Student: A methionine, with its flexible, sulfur-bearing side chain, marks the site on our target, a PilZ domain-containing protein from unclassified Candidatus Omnitrophota.

The target sequence is: MIERRKNIRAKKNIPLKLADTAFDIITETVDISSSGVYCRVTRNLVPMSKIEVVLLIPGKDASSPTRKIRCKGVVVRTEPAIIKYADKAHYNIAIFFTDISKKDQKIAEDYVASGNLDPAEIQISQ

The starting nanobody is: QVQLVESGGGLVQAGGSLRLSCAASGFTSDIDIMAWYRQAPGKEREWVAAISVSEPATRYADSVKGRFTISRDNAKNTVYLQMNSLKPEDTAVYYCNVIADRRRANFREYWGQGTQVTVSA

Predicted starting complex, target first:
């Protein structure tokens, strides 16, 4: 880890569900980290909103199953977003995971780390 | 480098009041949420109250609404919890919690050491 300085955040489009008693939003991440997600939605979710989060992390290869992460989150920041050709207002939402198992957090960490590796480093370090 | 220091805990009779403080220092990025949690003996840590910095808003657990008030000193990164009408079930160690977003959901979470609040019958 020390000699491999990585961004602990990755720009990845991962299937994402956000829900509470009033809504279900199906979308995808813009960025993902081990601590949370950044995404874009058409509903104004205000800071400190508590939500349920479901992420579908791809398997490493065709024989590996998709991993489901289910946890709780809190909206940390909401910003209006300008989307080219959009017919609705959009919002950029930063969501912090507040209740995530160690196993699921490790899945997110490993996924984020694999997305930032130099292809040459992957061959050497694997 | 990053420090959260709670103070203001103690022993108080039921019906009394206490004011907790949490001083946050050493942050290189803006703080986004400051919160209080508590943990009673033999119980899971539970959320009590939170305040957001960007659109100043407060939220409270149902068990403390109307009795507790969270507030923040913008100039000093200090959060307060005014606890009124205290009950024996409020007895717990109270922890300060900070969430800072380094950018686009690259979060850091910090916890203080805790301060004991004991409410006698």
């Amino acid at each position: 880890m020390i000699e491999r300085r990585k961004n602990i955040r990755a720009k990845k489009n991962i299937p994402l569900k956000l829900a509470d008693t009033a809504f279900d939003i199906i979308t995808e991440t813009v960025d993902i980290s081990s601590s949370g997600v950044y995404c874009r939605v058409t509903r104004n979710l205000v800071p400190m909103s508590k939500i349920e989060v479901v992420l579908l992390i791809p398997g490493k290869d065709a024989s590996s199953p998709t991993r489901k992460i289910r946890c709780k989150g809190v909206v940390v920041r909401t910003e209006p977003a300008i989307i080219k050709y959009a017919d609705k207002a959009h919002y950029n939402i930063a969501i912090f995971f507040t209740d995530i198992s160690k196993k699921d957090q490790k899945i997110a960490e490993d996924y984020v780390a694999s997305g930032n590796l130099d292809p040459a480093e992957i061959q050497i370090s694997q | 480098q990053v420090q959260l220091v709670e103070s203001g805990g103690g022993l108080v009779q039921a019906g009394g009041s206490l004011r907790l403080s949490c001083a946050a220092s050493g942050f290189t990025s803006d703080i986004d949420i400051m919160a209080w949690y508590r943990q009673a003996p033999g119980k899971e840590r539970e959320w009590v109250a939170a305040i957001s910095v960007s659109e100043p808003a407060t939220r409270y657990a149902d068990s403390v609404k109307g009795r507790f008030t969270i507030s923040r000193d913008n100039a000093k990164n200090t959060v307060y919890l005014q606890m009124n009408s205290l009950k024996p079930e409020d007895t717990a160690v109270y922890y300060c919690n900070v969430i800072a977003d380094r950018r686009r959901a690259n979060f850091r979470e910090y916890w203080g050491q805790g301060t004991q609040v004991t409410v006698s019958a």

How do they meet?

Tutor: With each chain numbered sequentially, not by an antibody scheme, that methionine is target M48, contacted by binder I33, A50, S52 and R59. Binder F107 lies on a mostly nonpolar patch around target V76 and F96. Binder D32 and D101 form salt bridges with target R77, and binder R104 forms one with target D31. These structures and every change in binding we discuss are computed, not measured.

Student: The first step is D32G, in CDR1. The aspartate rests on target V76 as well as pairing with R77. What happens?

Tutor: It gives a predicted gain, so D32G enters the parent sequence. Glycine only grazes V76. Binder D101 shifts its packing from target R77 to V76, and binder A105 reaches target D31. Removing the side chain may let the neighboring loops settle closer.

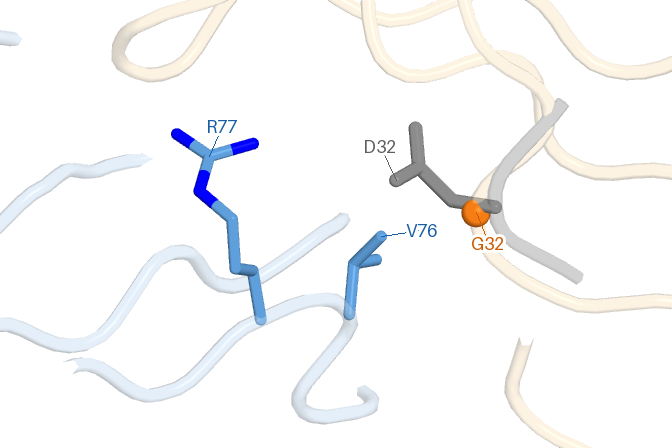
D32G is shown with the old side chain in gray, the new residue in orange, and target V76 and R77 in blue. In every panel, a dashed line is a polar contact in that particular model; a bond that most other predictions lack is treated as absent in the text.

Student: What about A105Q? This CDR3 alanine touches target D31, V37 and Y38, with backbone hydrogen bonds to S33 and S35.

Tutor: That is a predicted loss, and the parent sequence stands. Glutamine keeps both hydrogen bonds but loses D31, while binder R104 stops packing against target D31 and Y38. The longer side chain probably crowds its neighbor.

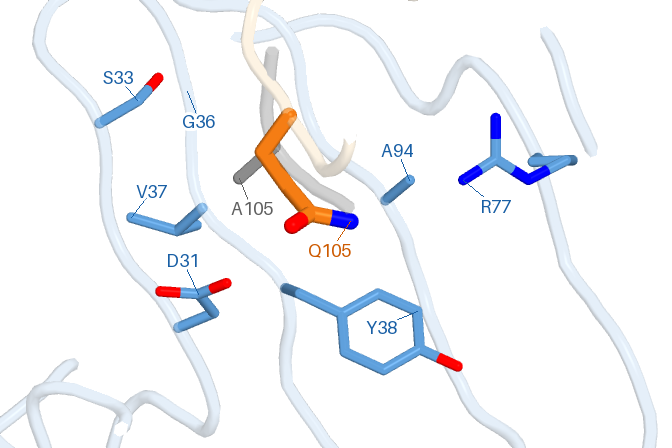
A105Q is shown with target residues including D31, S33, V37 and Y38.

Student: Binder R103 only brushes target R77. How does reversing its charge with R103E fare?

Tutor: Predicted binding is essentially unchanged, so the mutation is not kept. Glutamate forms a salt bridge with target R9, but the cost of shedding water may offset that attraction.

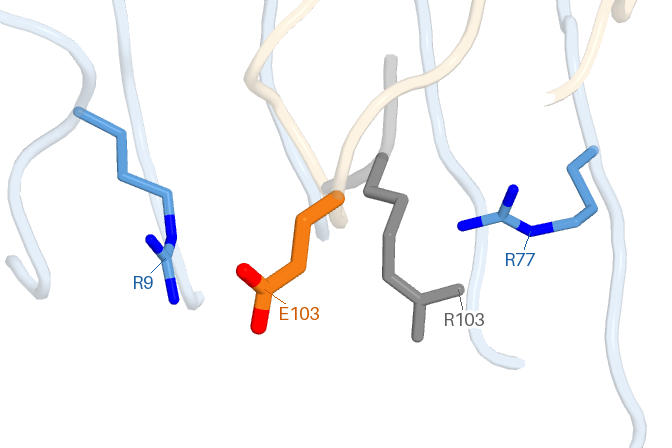
R103E appears with target R9 and R77.

Student: And A105G, removing the methyl group that lies against target D31, V37 and Y38?

Tutor: A predicted gain follows, and A105G joins D32G in the parent sequence. Glycine retains only the backbone hydrogen bond to target S33, but binder N106 now packs against S33 and hydrogen-bonds to the backbone of target N7. Glycine's small size and flexibility may let the loop fit better.

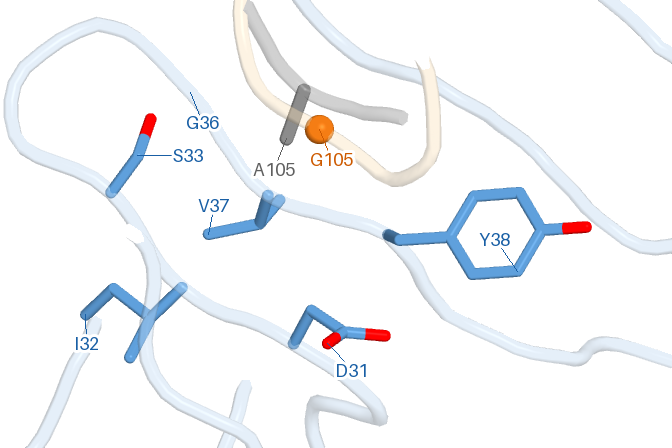
A105G is shown with target residues including D31, S33, V37 and Y38.

Student: In CDR1, I33 touches target M48, V74 and V76. What does I33V do?

Tutor: It brings a predicted loss, so isoleucine stays. Valine still meets M48 and V76 but misses V74, suggesting that isoleucine's extra carbon helps span this hydrophobic surface.

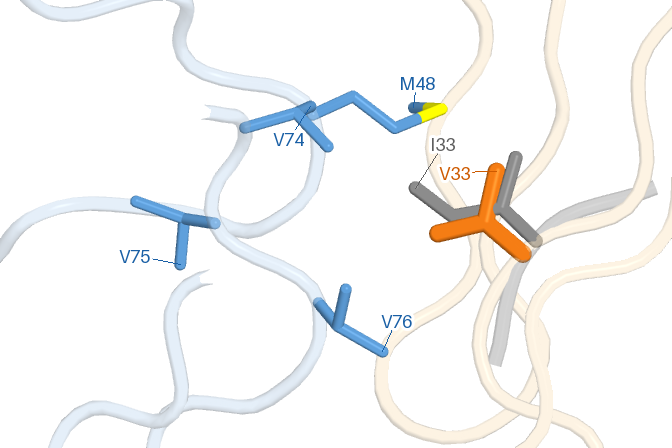
I33V appears beside target M48, V74, V75 and V76.

Student: G32L puts a hydrophobic side chain where glycine just grazes target V76. What is the result?

Tutor: The predicted loss is large, and glycine is retained. Leucine does pack against V76, but binder I33 loses target V74, and binder R104 loses its packing on target R9 and D31. The bulk seems to shift the binder at the expense of other contacts.

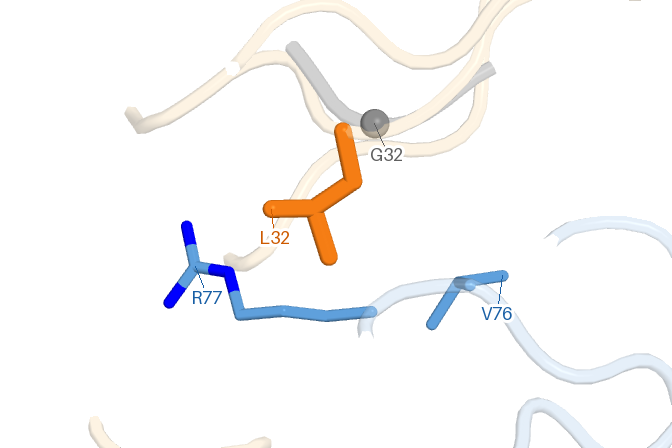
G32L is shown near target V76 and R77.

Student: In CDR3, I99 rests against target F96. What comes of I99F?

Tutor: A large predicted loss, so it is dropped. The variant cannot be placed reliably on the target, leaving no contacts to explain the result. The ring may simply be too big.

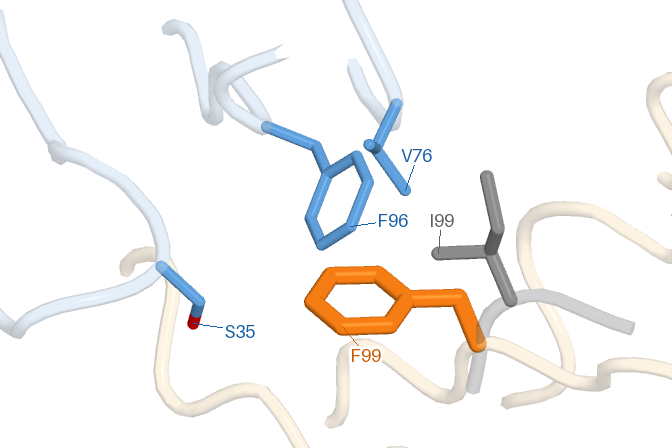
I99F appears with target S35, V76 and F96.

Student: In the current parent sequence, D30 of CDR1 forms a salt bridge with target R77. How about D30N?

Tutor: The prediction is about level, and aspartate remains. The neutral asparagine makes no lasting target contact, so this salt bridge appears to contribute little.

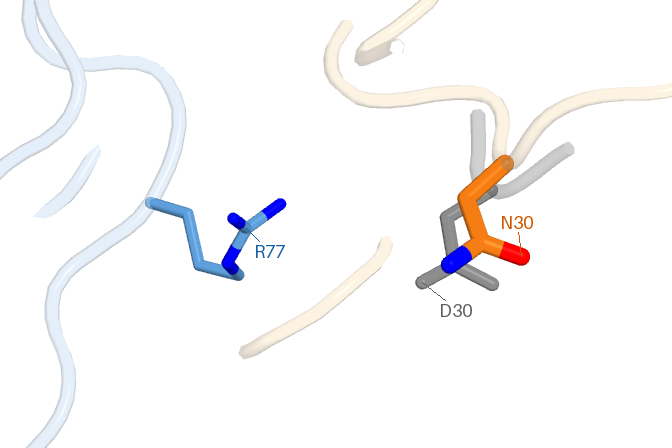
D30N is shown with target R77.

Student: A50, in CDR2, now makes only glancing contact with target M48. What happens with A50L?

Tutor: This step ends in a large predicted loss and is discarded. Leucine packs against M48, so the contacts alone do not explain it. Perhaps the space around the methionine is already too tight.

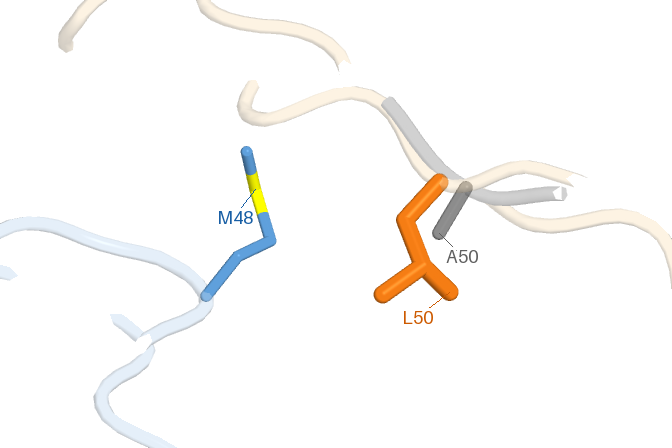
A50L appears next to target M48.

Student: Binder F107 touches target S35, G36, V76, A94, I95 and F96, with a backbone hydrogen bond to S35. What does F107I give?

Tutor: It gives a large predicted loss, and phenylalanine stays. Isoleucine keeps the hydrogen bond but no longer packs against S35 and G36. Contacts also rearrange elsewhere, with binder I33 losing target V74 and binder N106 losing its bond to target N7. A branched side chain probably cannot fill the space as the flat ring does.

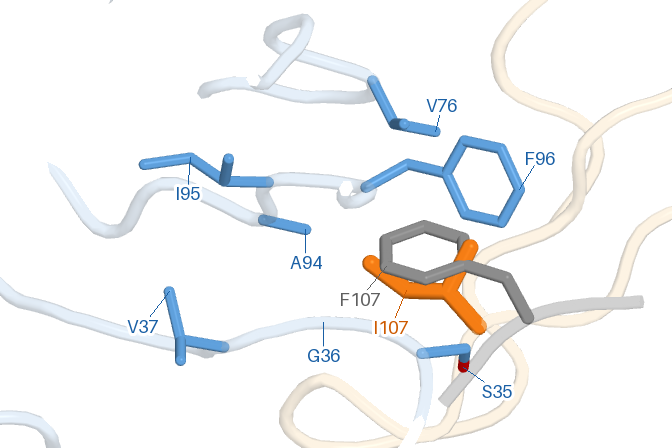
F107I is shown among target residues including S35, G36, V76 and F96.

Student: What about I33T, at the isoleucine spanning target M48, V74 and V76?

Tutor: There is a predicted loss, so the parent sequence is unchanged. Like valine, threonine keeps M48 and V76 but misses V74. Shorter reach is the likely shared cause, and a hydroxyl is also a poor match for nonpolar neighbors.

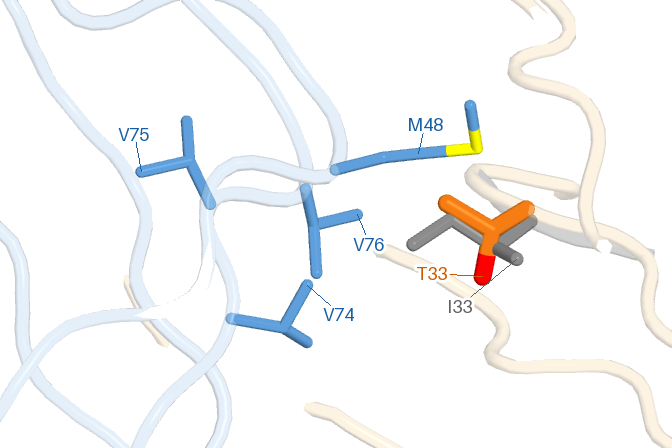
I33T appears beside target M48, V74, V75 and V76.

Student: F107L puts leucine in place of the ring lying between target S35, G36 and the patch around F96. How does it do?

Tutor: It is set aside with a large predicted loss. Leucine holds V76, A94, I95, F96 and the bond to S35, but gives up packing on S35 and G36. Binder G105 and N106 also lose their contacts with target S33, so the ring may help position the loop.

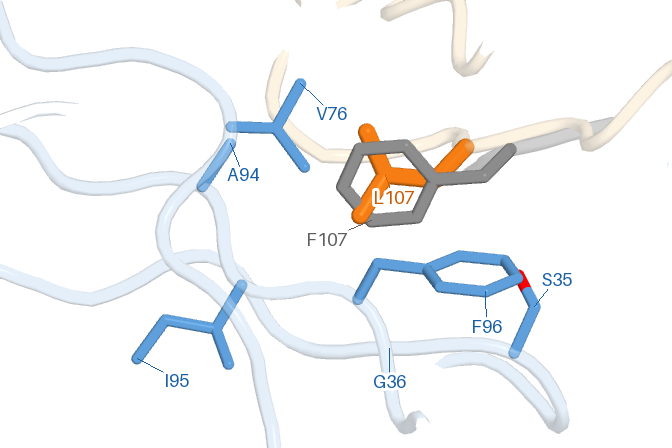
F107L is shown with target S35, G36, V76, A94, I95 and F96.

Student: And I99E, replacing the isoleucine against target F96 with an acid?

Tutor: The predicted loss is large, and I99 is kept. No dependable bound arrangement emerges, so any reason is tentative, but burying a charge beside a nonpolar ring is usually costly.

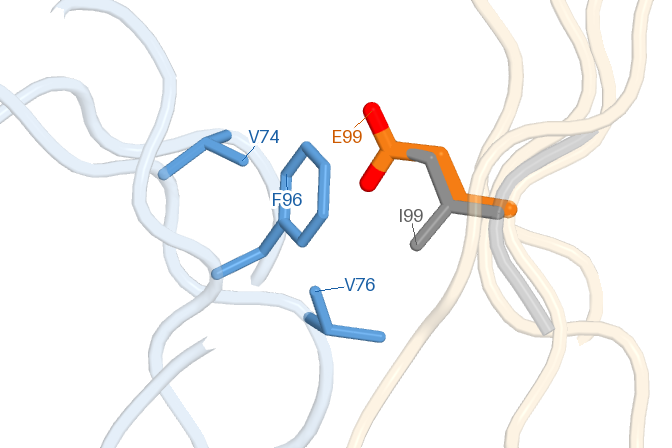
I99E, overlaid on the earlier design's pose, is shown with target V74, V76 and F96.

Student: What does G32Y do, at the glycine that skims target V76?

Tutor: It causes a large predicted loss and is not carried forward. The complex is too uncertain to read contacts from. Taken with leucine, tyrosine suggests there is little room here.

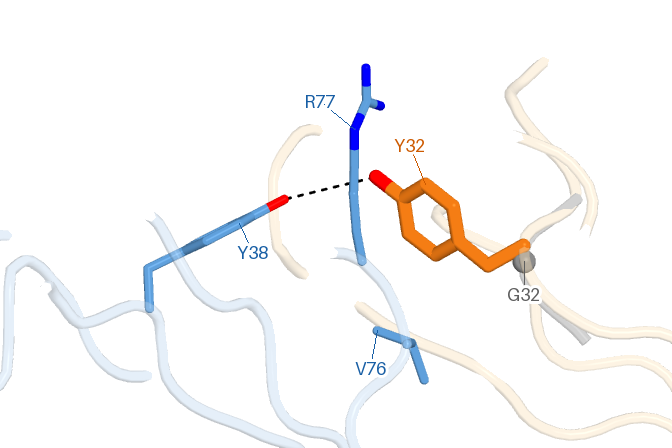
G32Y appears with target Y38, V76 and R77.

Student: Binder G105 makes just its backbone hydrogen bond to target S33. What follows from G105Y?

Tutor: A large predicted loss, so glycine stays. Tyrosine keeps that bond and packs against target D31, Y38 and A94. However, binder R104 loses its packing on target R9 and D31 and approaches the similarly charged target K12. As with glutamine, a bigger residue appears to displace the arginine.

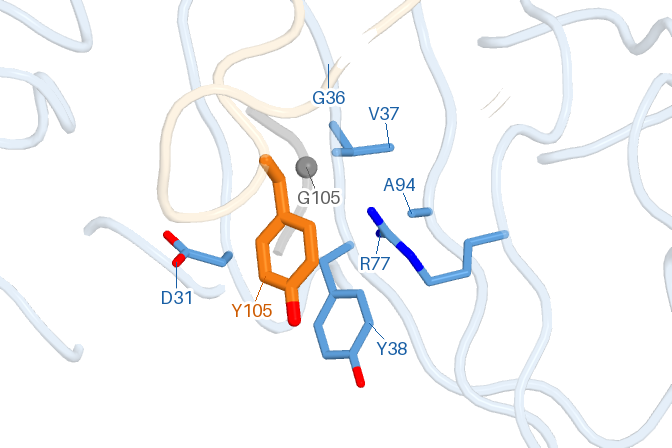
G105Y is shown with target residues including D31, Y38 and A94.

Student: In CDR3, D101 currently packs against target R77 and forms a salt bridge with it. What about D101E?

Tutor: This mutation yields a predicted gain and enters the parent sequence. Glutamate keeps the salt bridge without the packing. Binder R104 moves out of contact with target R9, and binder N106 loses its bond to target N7. The longer acid may pair more comfortably with R77, and separating the two arginines may help, though these effects cannot be told apart.

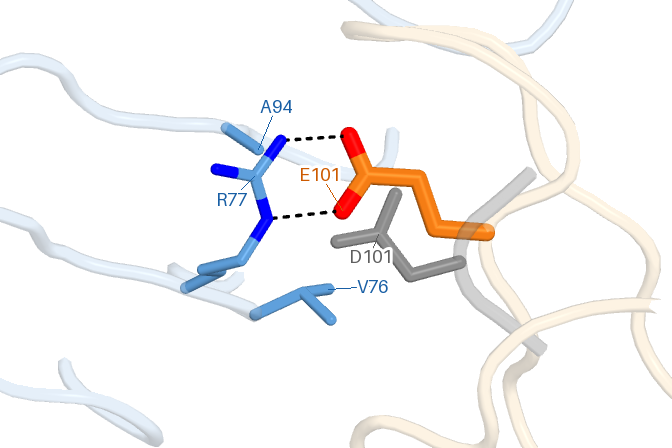
D101E appears with target V76, R77 and A94.

Student: With E101 present, binder F107 still touches target S35, G36, V76, A94, I95 and F96. How does F107L fare in this background?

Tutor: It is a predicted loss, though milder than before, and is not kept. Leucine retains the backbone bond to S35 but packs only against V76 and F96. Binder N106 gains a hydrogen bond to target D118, while binder I33 loses target V74. Again, leucine seems to cover too little of the patch.

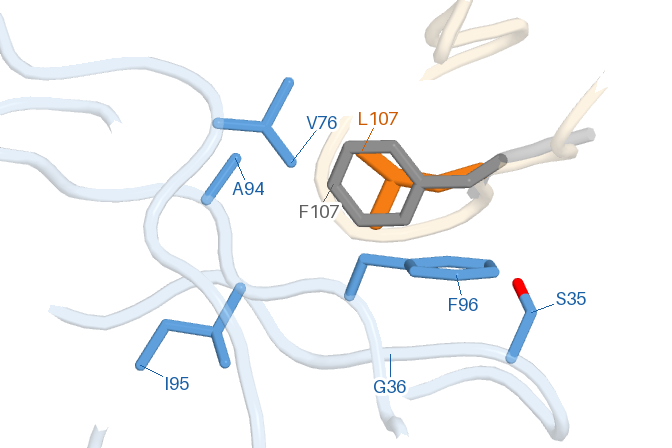
F107L in the E101 background is shown with target S35, G36, V76, A94, I95 and F96.

Student: Which design comes out best overall?

Tutor: D32G/D101E/A105G, with a large predicted gain over the start and a confidently modelled interface.

Its sequence is: QVQLVESGGGLVQAGGSLRLSCAASGFTSDIGIMAWYRQAPGKEREWVAAISVSEPATRYADSVKGRFTISRDNAKNTVYLQMNSLKPEDTAVYYCNVIAERRRGNFREYWGQGTQVTVSA

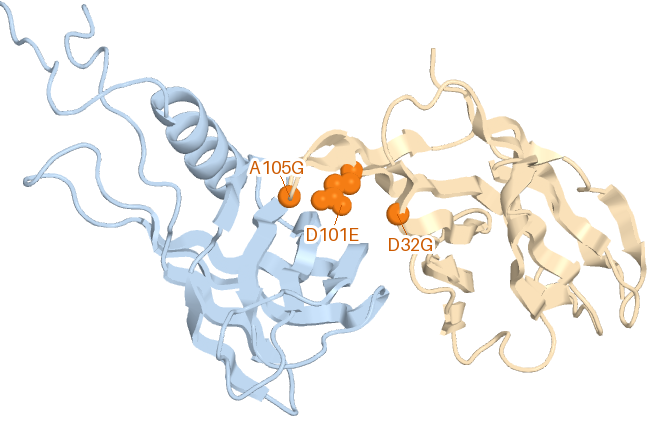
The whole final complex shows the target in pale blue and the binder in pale orange, with D32G/D101E/A105G as orange spheres.

Student: So what does this target want from a binder?

Tutor: The predictions favor a closely fitted hydrophobic center: binder F107 laying its ring across target S35, G36, V76, A94, I95 and F96, binder I33 spanning target M48, V74 and V76, and binder I99 against target F96. Around it, they favor glutamate at 101 to pair with target R77, and glycine at 32 and 105. Binder R104 pairs with target D31, though no mutation tests it directly, while the charge changes at binder 30 and 103 make little predicted difference.

They disfavor bulky residues at binder 32, 50 and 105, shorter ones at 33, phenylalanine or glutamate at 99, and branched aliphatic replacements at 107. A side chain that adds a contact of its own can still bring a predicted loss, so check what its neighbors give up.